# A nanobody against a putative bacterial acetyltransferase

A glutamate on one helix of this putative bacterial acetyltransferase lay ringed by the starting nanobody's basic side chains. Nearby, the binder's CDR3 loop stretched across a surface rich in aromatic residues. All structures and outcomes here were computed, so every statement about binding is a prediction, not a measurement.

Target: MRLECRPMTPQTPQPLTFDSLDTSSRDAVAELFTRTFTASEGEREGILVGNLASELAGLIDDQEVMAIGARQGDALVGCVIFSHLQFEHASRIFMLSPLAVRTAFQRQGIGSQLIRHGLEELQRRSVAVVVTYGDPAFYGKAGFQPIAPGTIQPPFPLSQPQGWLGCSLMGEPLPALPGRPTCVRPFRNPAYW

Starting nanobody: QVQLVESGGGLVQAGGSLRLSCAASRRTFEAYAMAWFRQAPGKEREFVAKIRTSDGSTTYGDSVKGRFTISRDNAEYLVYLQMDSLKPEDTAVYYCAARDFYARFGAAGDRDYWGQGTQVTVSS

Co-folded model of the target and the binder:
Amino acid sequence: MRLECRPMTPQTPQPLTFDSLDTSSRDAVAELFTRTFTASEGEREGILVGNLASELAGLIDDQEVMAIGARQGDALVGCVIFSHLQFEHASRIFMLSPLAVRTAFQRQGIGSQLIRHGLEELQRRSVAVVVTYGDPAFYGKAGFQPIAPGTIQPPFPLSQPQGWLGCSLMGEPLPALPGRPTCVRPFRNPAYW
Amino acid sequence: QVQLVESGGGLVQAGGSLRLSCAASRRTFEAYAMAWFRQAPGKEREFVAKIRTSDGSTTYGDSVKGRFTISRDNAEYLVYLQMDSLKPEDTAVYYCAARDFYARFGAAGDRDYWGQGTQVTVSS
Repeated sequence: MRLECRPMTPQTPQPLTFDSLDTSSRDAVAELFTRTFTASEGEREGILVGNLASELAGLIDDQEVMAIGARQGDALVGCVIFSHLQFEHASRIFMLSPLAVRTAFQRQGIGSQLIRHGLEELQRRSVAVVVTYGDPAFYGKAGFQPIAPGTIQPPFPLSQPQGWLGCSLMGEPLPALPGRPTCVRPFRNPAYW
Repeated sequence: QVQLVESGGGLVQAGGSLRLSCAASRRTFEAYAMAWFRQAPGKEREFVAKIRTSDGSTTYGDSVKGRFTISRDNAEYLVYLQMDSLKPEDTAVYYCAARDFYARFGAAGDRDYWGQGTQVTVSS
């Protein structure tokens, strides 16, 4: 009588897919941001950013909040969230924030791919400008550039003003927009800026 | 070209202490924050500690709070990690890292600069 062991066949990694998310992804989004920021910044920051991402994911809709997810199979490995900024006389401005790529998947270009997919979708929706508060060296690769002072104000004063960046989706220079915009509610804490 | 160079790793018995050093260029040392990370075999990289340049405030991973201390020597452009009460589970390669920019709502967690790492082995 012979016992046979089946050999383990190596699994080929599933390719990444990039798609818009809806509110059913709220828990997966919260987990991704919590774990990723905890791994990079510690538990306190992970909890703060995870709660922000959870609140934003609960608001995903066709108008105010959009999220793009990167998946390997069914596993969410990256997410970028965009939300509307309302200026007095302009309504086609979105902010990119936040962005996470799962720690094991970082440095593979997934963050840039998430941004590209999001900008393409916003362009299809006739969004004119996307702004972000982030690292100029990272976002510059996606076409974000410094915003001239007084051109487009952030919702709150910034601790690191050099990180306020903009991207025109319509092939025109960034417009000058008077006043501070209103952001969606999860971002309305000046201490976060 | 900017580099971070770790030193001070080695073999130590459980309960012992080690001090790691990270040498940085002046430009990298003036980054927004300096940090230590570690990676044990088969595990994801884990946050250990960071120190913010502007105010010297420190943050620690839960697994090392009370045992590890991060500090800066501004004159020599050094960042230290003092590791006390070492446990076998502290065995890992330890990496120094620096970040030029952090906004809470930007991209997760990537550091702009990384050292090559130094091995710490804690025997039981």

Numbering runs sequentially along each chain, not by an antibody scheme. Every swap was made in the binder, and each design was compared with the baseline, the best sequence up to that point.

## The glutamate and the aromatic surface

The first design combined R99L and F105P. R99 had formed a salt bridge with that glutamate, the target's E41. F105 had rested against target residues L52, S97, F187 and Y192, its backbone hydrogen-bonding to S97. The calculation strongly disfavored the pair, and no reliable binding arrangement emerged. Leucine cannot pair with a charge and proline lacks a backbone NH, so either swap could have been responsible.

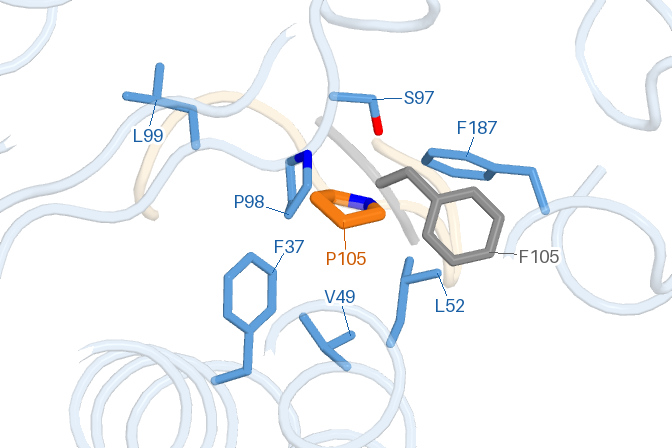
F105P near target residues L52, S97 and F187, with the old side chain gray, the new one orange and the target's residues blue. The close-ups each come from a single predicted structure, whose polar contacts are dashed; some don't hold up in repeat predictions, and the text doesn't count them.

F101I came with A103S. The F101 ring had spread over the target's Y133–P136 stretch and Q160, Q162 and G163, while A103 touched Y133. This design was computed to be highly unfavorable. S103 added a hydrogen bond to the Y133 backbone, but I101 reached only D135 and P136. A compact, branched side chain probably covered this surface poorly, though serine's share was unresolved.

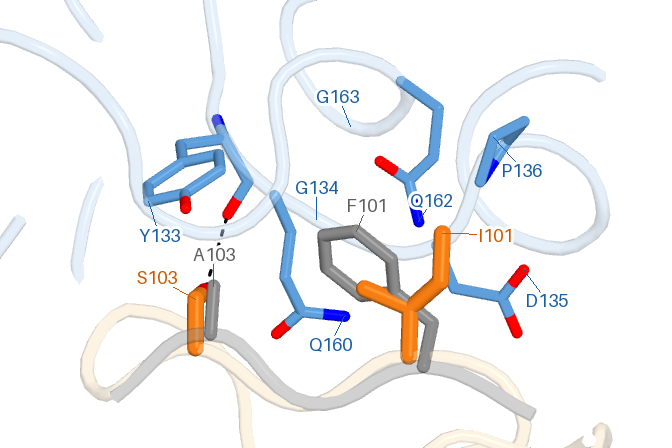
F101I and A103S beside target residues Y133, D135, P136 and Q160.

F101L and F105W then altered both phenylalanines, one lying over the target's G134 and the other against its F187 and Y192. Together they were expected to hurt greatly. The model could not place the binder with confidence, suggesting that hydrophobicity alone was not enough to preserve the fit.

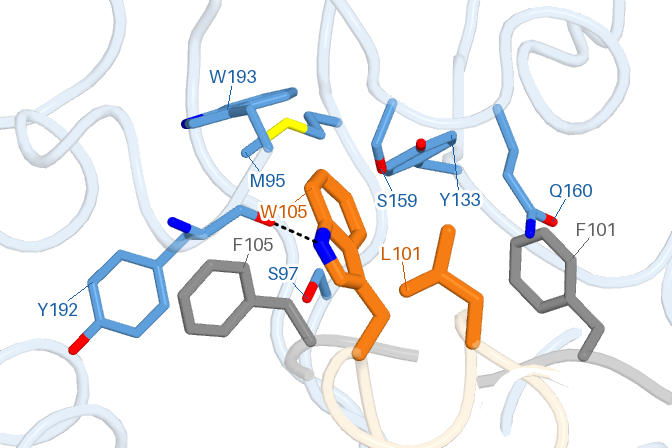
F105W and F101L with target residues S97, Y133, Q160 and Y192.

Another design joined Y102T to D110M. Y102 had leaned on the target's F37, E41 and E45 and hydrogen-bonded to E45, whereas D110 only grazed target Q106. The result was computed to be very unfavorable, with no dependable model of the complex. Threonine may have been too short to replace tyrosine's contacts, but methionine could also have contributed.

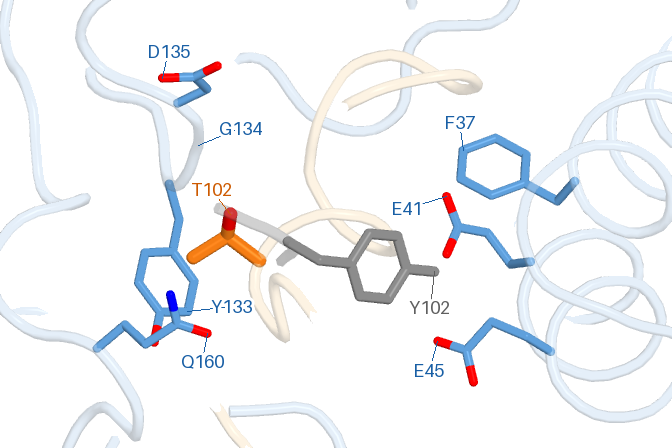
Y102T with target residues F37, E41 and E45.

K50G, R99Y and R111N were tried together. Each original side chain had formed a salt bridge with the target's E41, and R111 also hydrogen-bonded to the S40 backbone. The calculation disfavored this design heavily and left its placement uncertain. Stripping the positive charge from around the glutamate was a plausible cause.

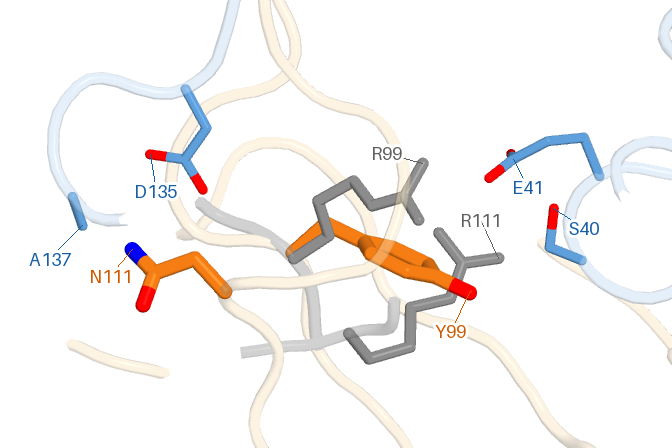
R111N and R99Y near target residues S40 and E41, with the variant laid onto the earlier design's pose.

## The flanks of CDR3

D100W, made alone, replaced an aspartate that merely brushed the target's Q160. It was expected to hurt badly, and no credible complex was obtained. So faint a contact did not explain the loss. The bulky indole may have disturbed the shape of the loop.

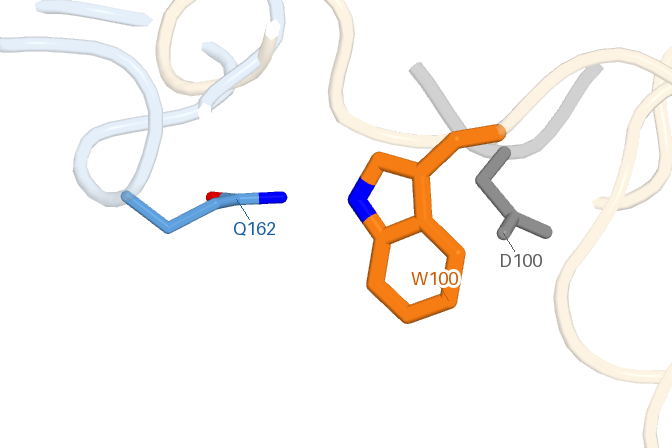
D100W near target Q162, with the variant laid onto the earlier design's pose.

R111A removed just the arginine that had engaged the target's E41 and S40 backbone. The swap was computed to be unfavorable. Alanine kept no consistent contact with the target, and either the missing charge or the missing bulk might have mattered.

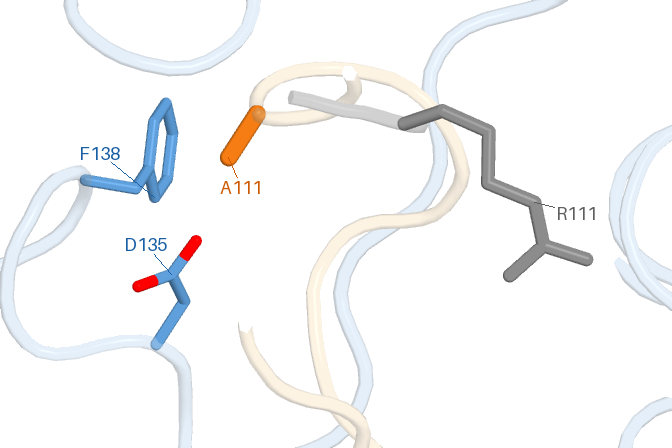
R111A near target residues D135 and F138, with the old binder laid onto the new pose.

Y102D, G106Q and G109T shared a design. Y102 had bonded to the target's E45, G106 had skimmed its F37, L99, Y133 and Y139, and G109 had just reached S40. The calculation disfavored the combination. D102 made a backbone hydrogen bond to Q160, the new glutamine bonded to the D135 backbone and touched Y139, and T109 met F138. Meanwhile, binder R104 lost V49 and Y192, and F105 lost F187. The loop seemed to have shifted, trading established packing for less useful contacts.

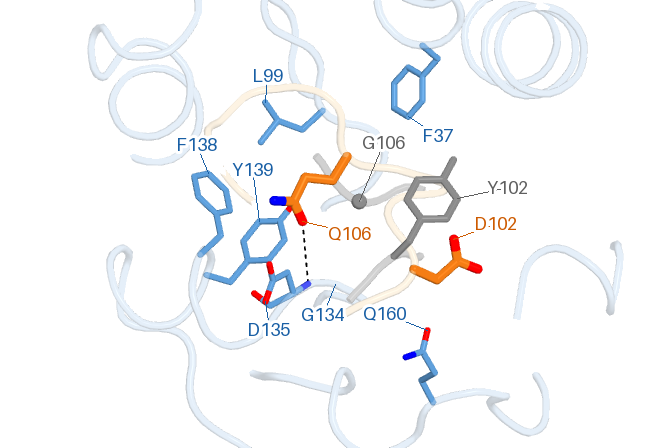
G106Q and Y102D among target residues D135, Y139 and Q160.

R111Y put an aromatic ring in place of the arginine paired with the target's E41. It was favored by the calculation and became the baseline. Y111 only lightly touched target S40, E41 and R107, while binder D62 gained a backbone hydrogen bond to E43. The salt bridge was evidently dispensable. Given the alanine result, bulk here may have supported the loop, although the contacts did not fully explain the gain.

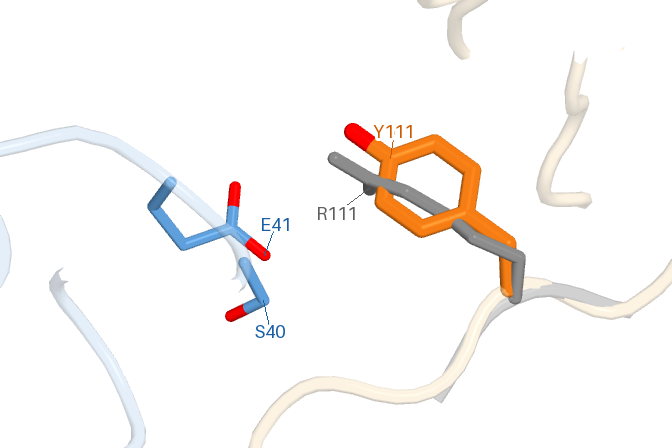
R111Y beside target residues S40 and E41.

## CDR1 and the edges of the site

On that baseline, Y32A and R99W replaced a CDR1 tyrosine resting on the target's Q160 and an arginine paired with E41. They were computed to be strongly unfavorable, and the binder found no convincing position. With R111 already gone, R99's charge may have been hard to spare, though the loss of Y32 clouded that reading.

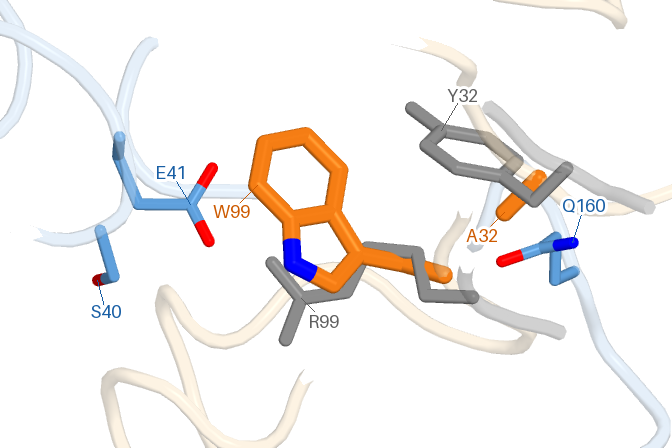
R99W and Y32A with target residues S40, E41 and Q160.

E30S accompanied D110L. E30 had made no lasting target contact, and D110 in this baseline formed a salt bridge with the target's R107. The pair was expected to help, and both swaps were carried forward. S30 remained off the interface, while L110 settled against target F138. Nonpolar packing may have been worth more than an exposed ion pair, but neither swap was tested alone.

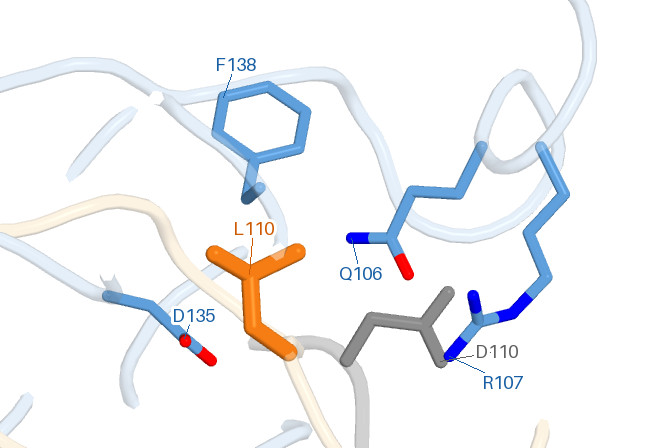
D110L among target residues R107, D135 and F138.

## CDR2 and the center of CDR3

T59S, Y102Q and F105W followed. T59 had grazed the target's E41, Y102 had contacted E41 and E45, and F105 had nestled among L52, S97, Y133, F187, Y192 and W193. This design was disfavored by the calculation and set aside. S59 stayed peripheral, and Q102 left the glutamates to bond with S159 and Q160. W105 hydrogen-bonded to the Y192 backbone but gave up L52 and the backbone bond to S97. Binder F47 also lost its backbone bond to A39, so the new interactions may not have repaid those displaced.

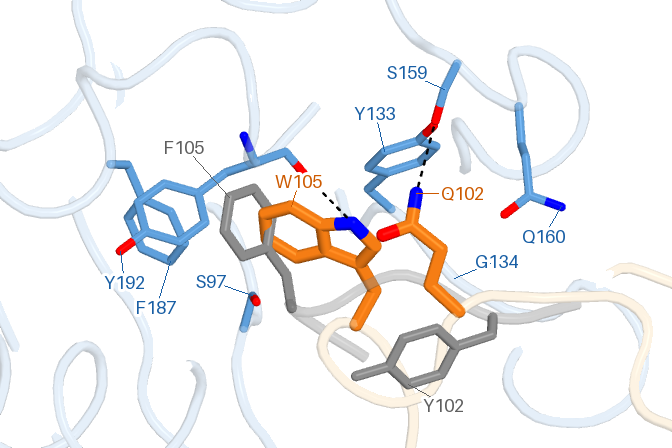
F105W and Y102Q with target residues S97, S159, Q160 and Y192.

K50R, D100L and F105A were introduced together. K50 had paired with the target's E41, D100 had brushed Q160 and Q162, and F105 had sat among the aromatic residues around Y192. The design was computed to be favorable, and it became the baseline. R50 kept the salt bridge and added a hydrogen bond to the E41 backbone, while L100 lay against D135. A105 retained the S97 bond, and both it and binder R104 made backbone-to-backbone hydrogen bonds with Y192. The smaller side chain perhaps let the loop sit closer, though credit could not be assigned to any one swap.

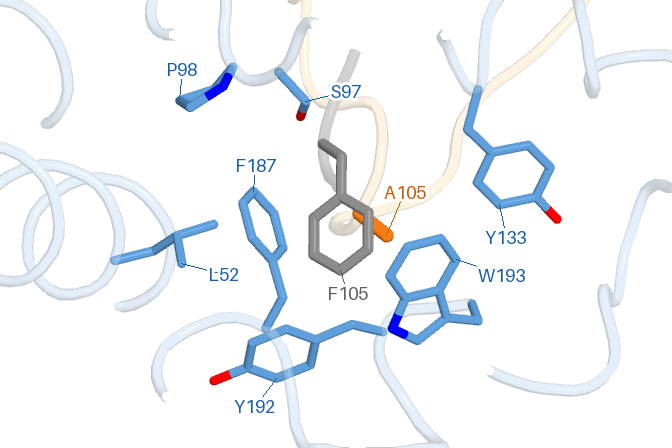
F105A among target residues S97, Y133, Y192 and W193.

F101T alone replaced the ring now covering the target's Y133, G134, D135, Q160 and G163. It was expected to hurt severely. Threonine touched only D135, P136 and Q162, and the backbone bonds from binder Y102 to Q160 and R104 to Y192 disappeared. Consistent with the isoleucine and leucine designs, a broad, flat ring appeared to hold this part of the loop in place.

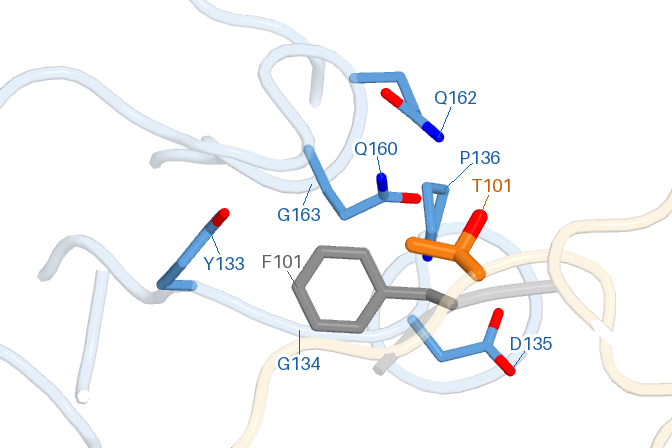
F101T beside target residues Y133, G134, D135 and Q160.

R50D and Y102D replaced the arginine paired with the target's E41 and the tyrosine that contacted E41, E45 and Q160. The calculation strongly disfavored them and gave no trustworthy arrangement of the chains. Repulsion between the new aspartates and the target's glutamates was a likely reason.

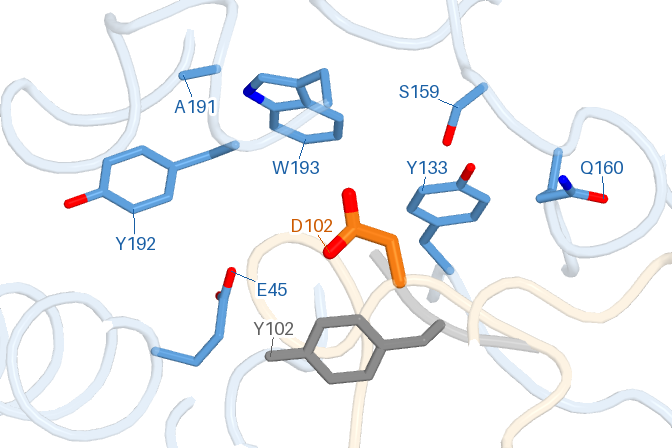
Y102D with target residues E45, Y133 and Q160.

## The interface as a whole

The best design carried E30S, K50R, D100L, F105A, D110L and R111Y. The calculation favored it by a wide margin over the starting nanobody and modeled its interface with confidence.

Final nanobody: QVQLVESGGGLVQAGGSLRLSCAASRRTFSAYAMAWFRQAPGKEREFVARIRTSDGSTTYGDSVKGRFTISRDNAEYLVYLQMDSLKPEDTAVYYCAARLFYARAGAAGLYDYWGQGTQVTVSS

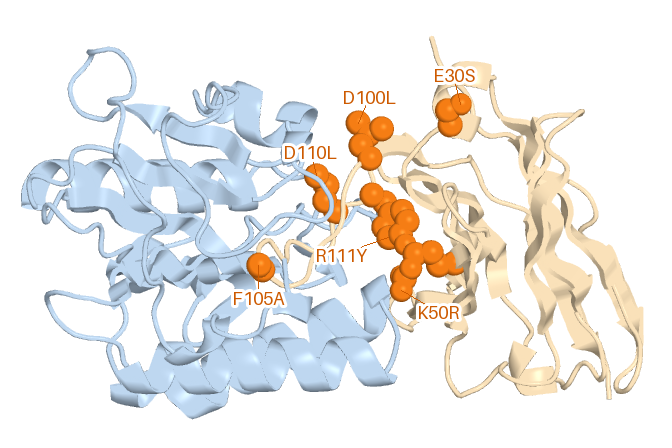
The whole final complex, with the target pale blue, the binder pale orange and side chains that differ from the start as orange spheres.

The predictions favored positive charge at binder positions 50 and 99, facing the target's E41, with R104 and Y102 engaging E45. The clearest side-chain preference was for phenylalanine at 101, across the target's Y133 and G134. Tyrosine at 111 was preferred to arginine, and arginine to alanine. Within combined swaps, the predictions also favored leucines at 100 and 110, near target D135 and F138, and alanine at 105, with its backbone bonded to S97 and Y192.

They argued against tryptophan at 100 and smaller side chains at 101. Less decisively, because other swaps came along, they warned against acids facing the target's glutamates, replacing R99 or Y102, and proline or tryptophan at 105.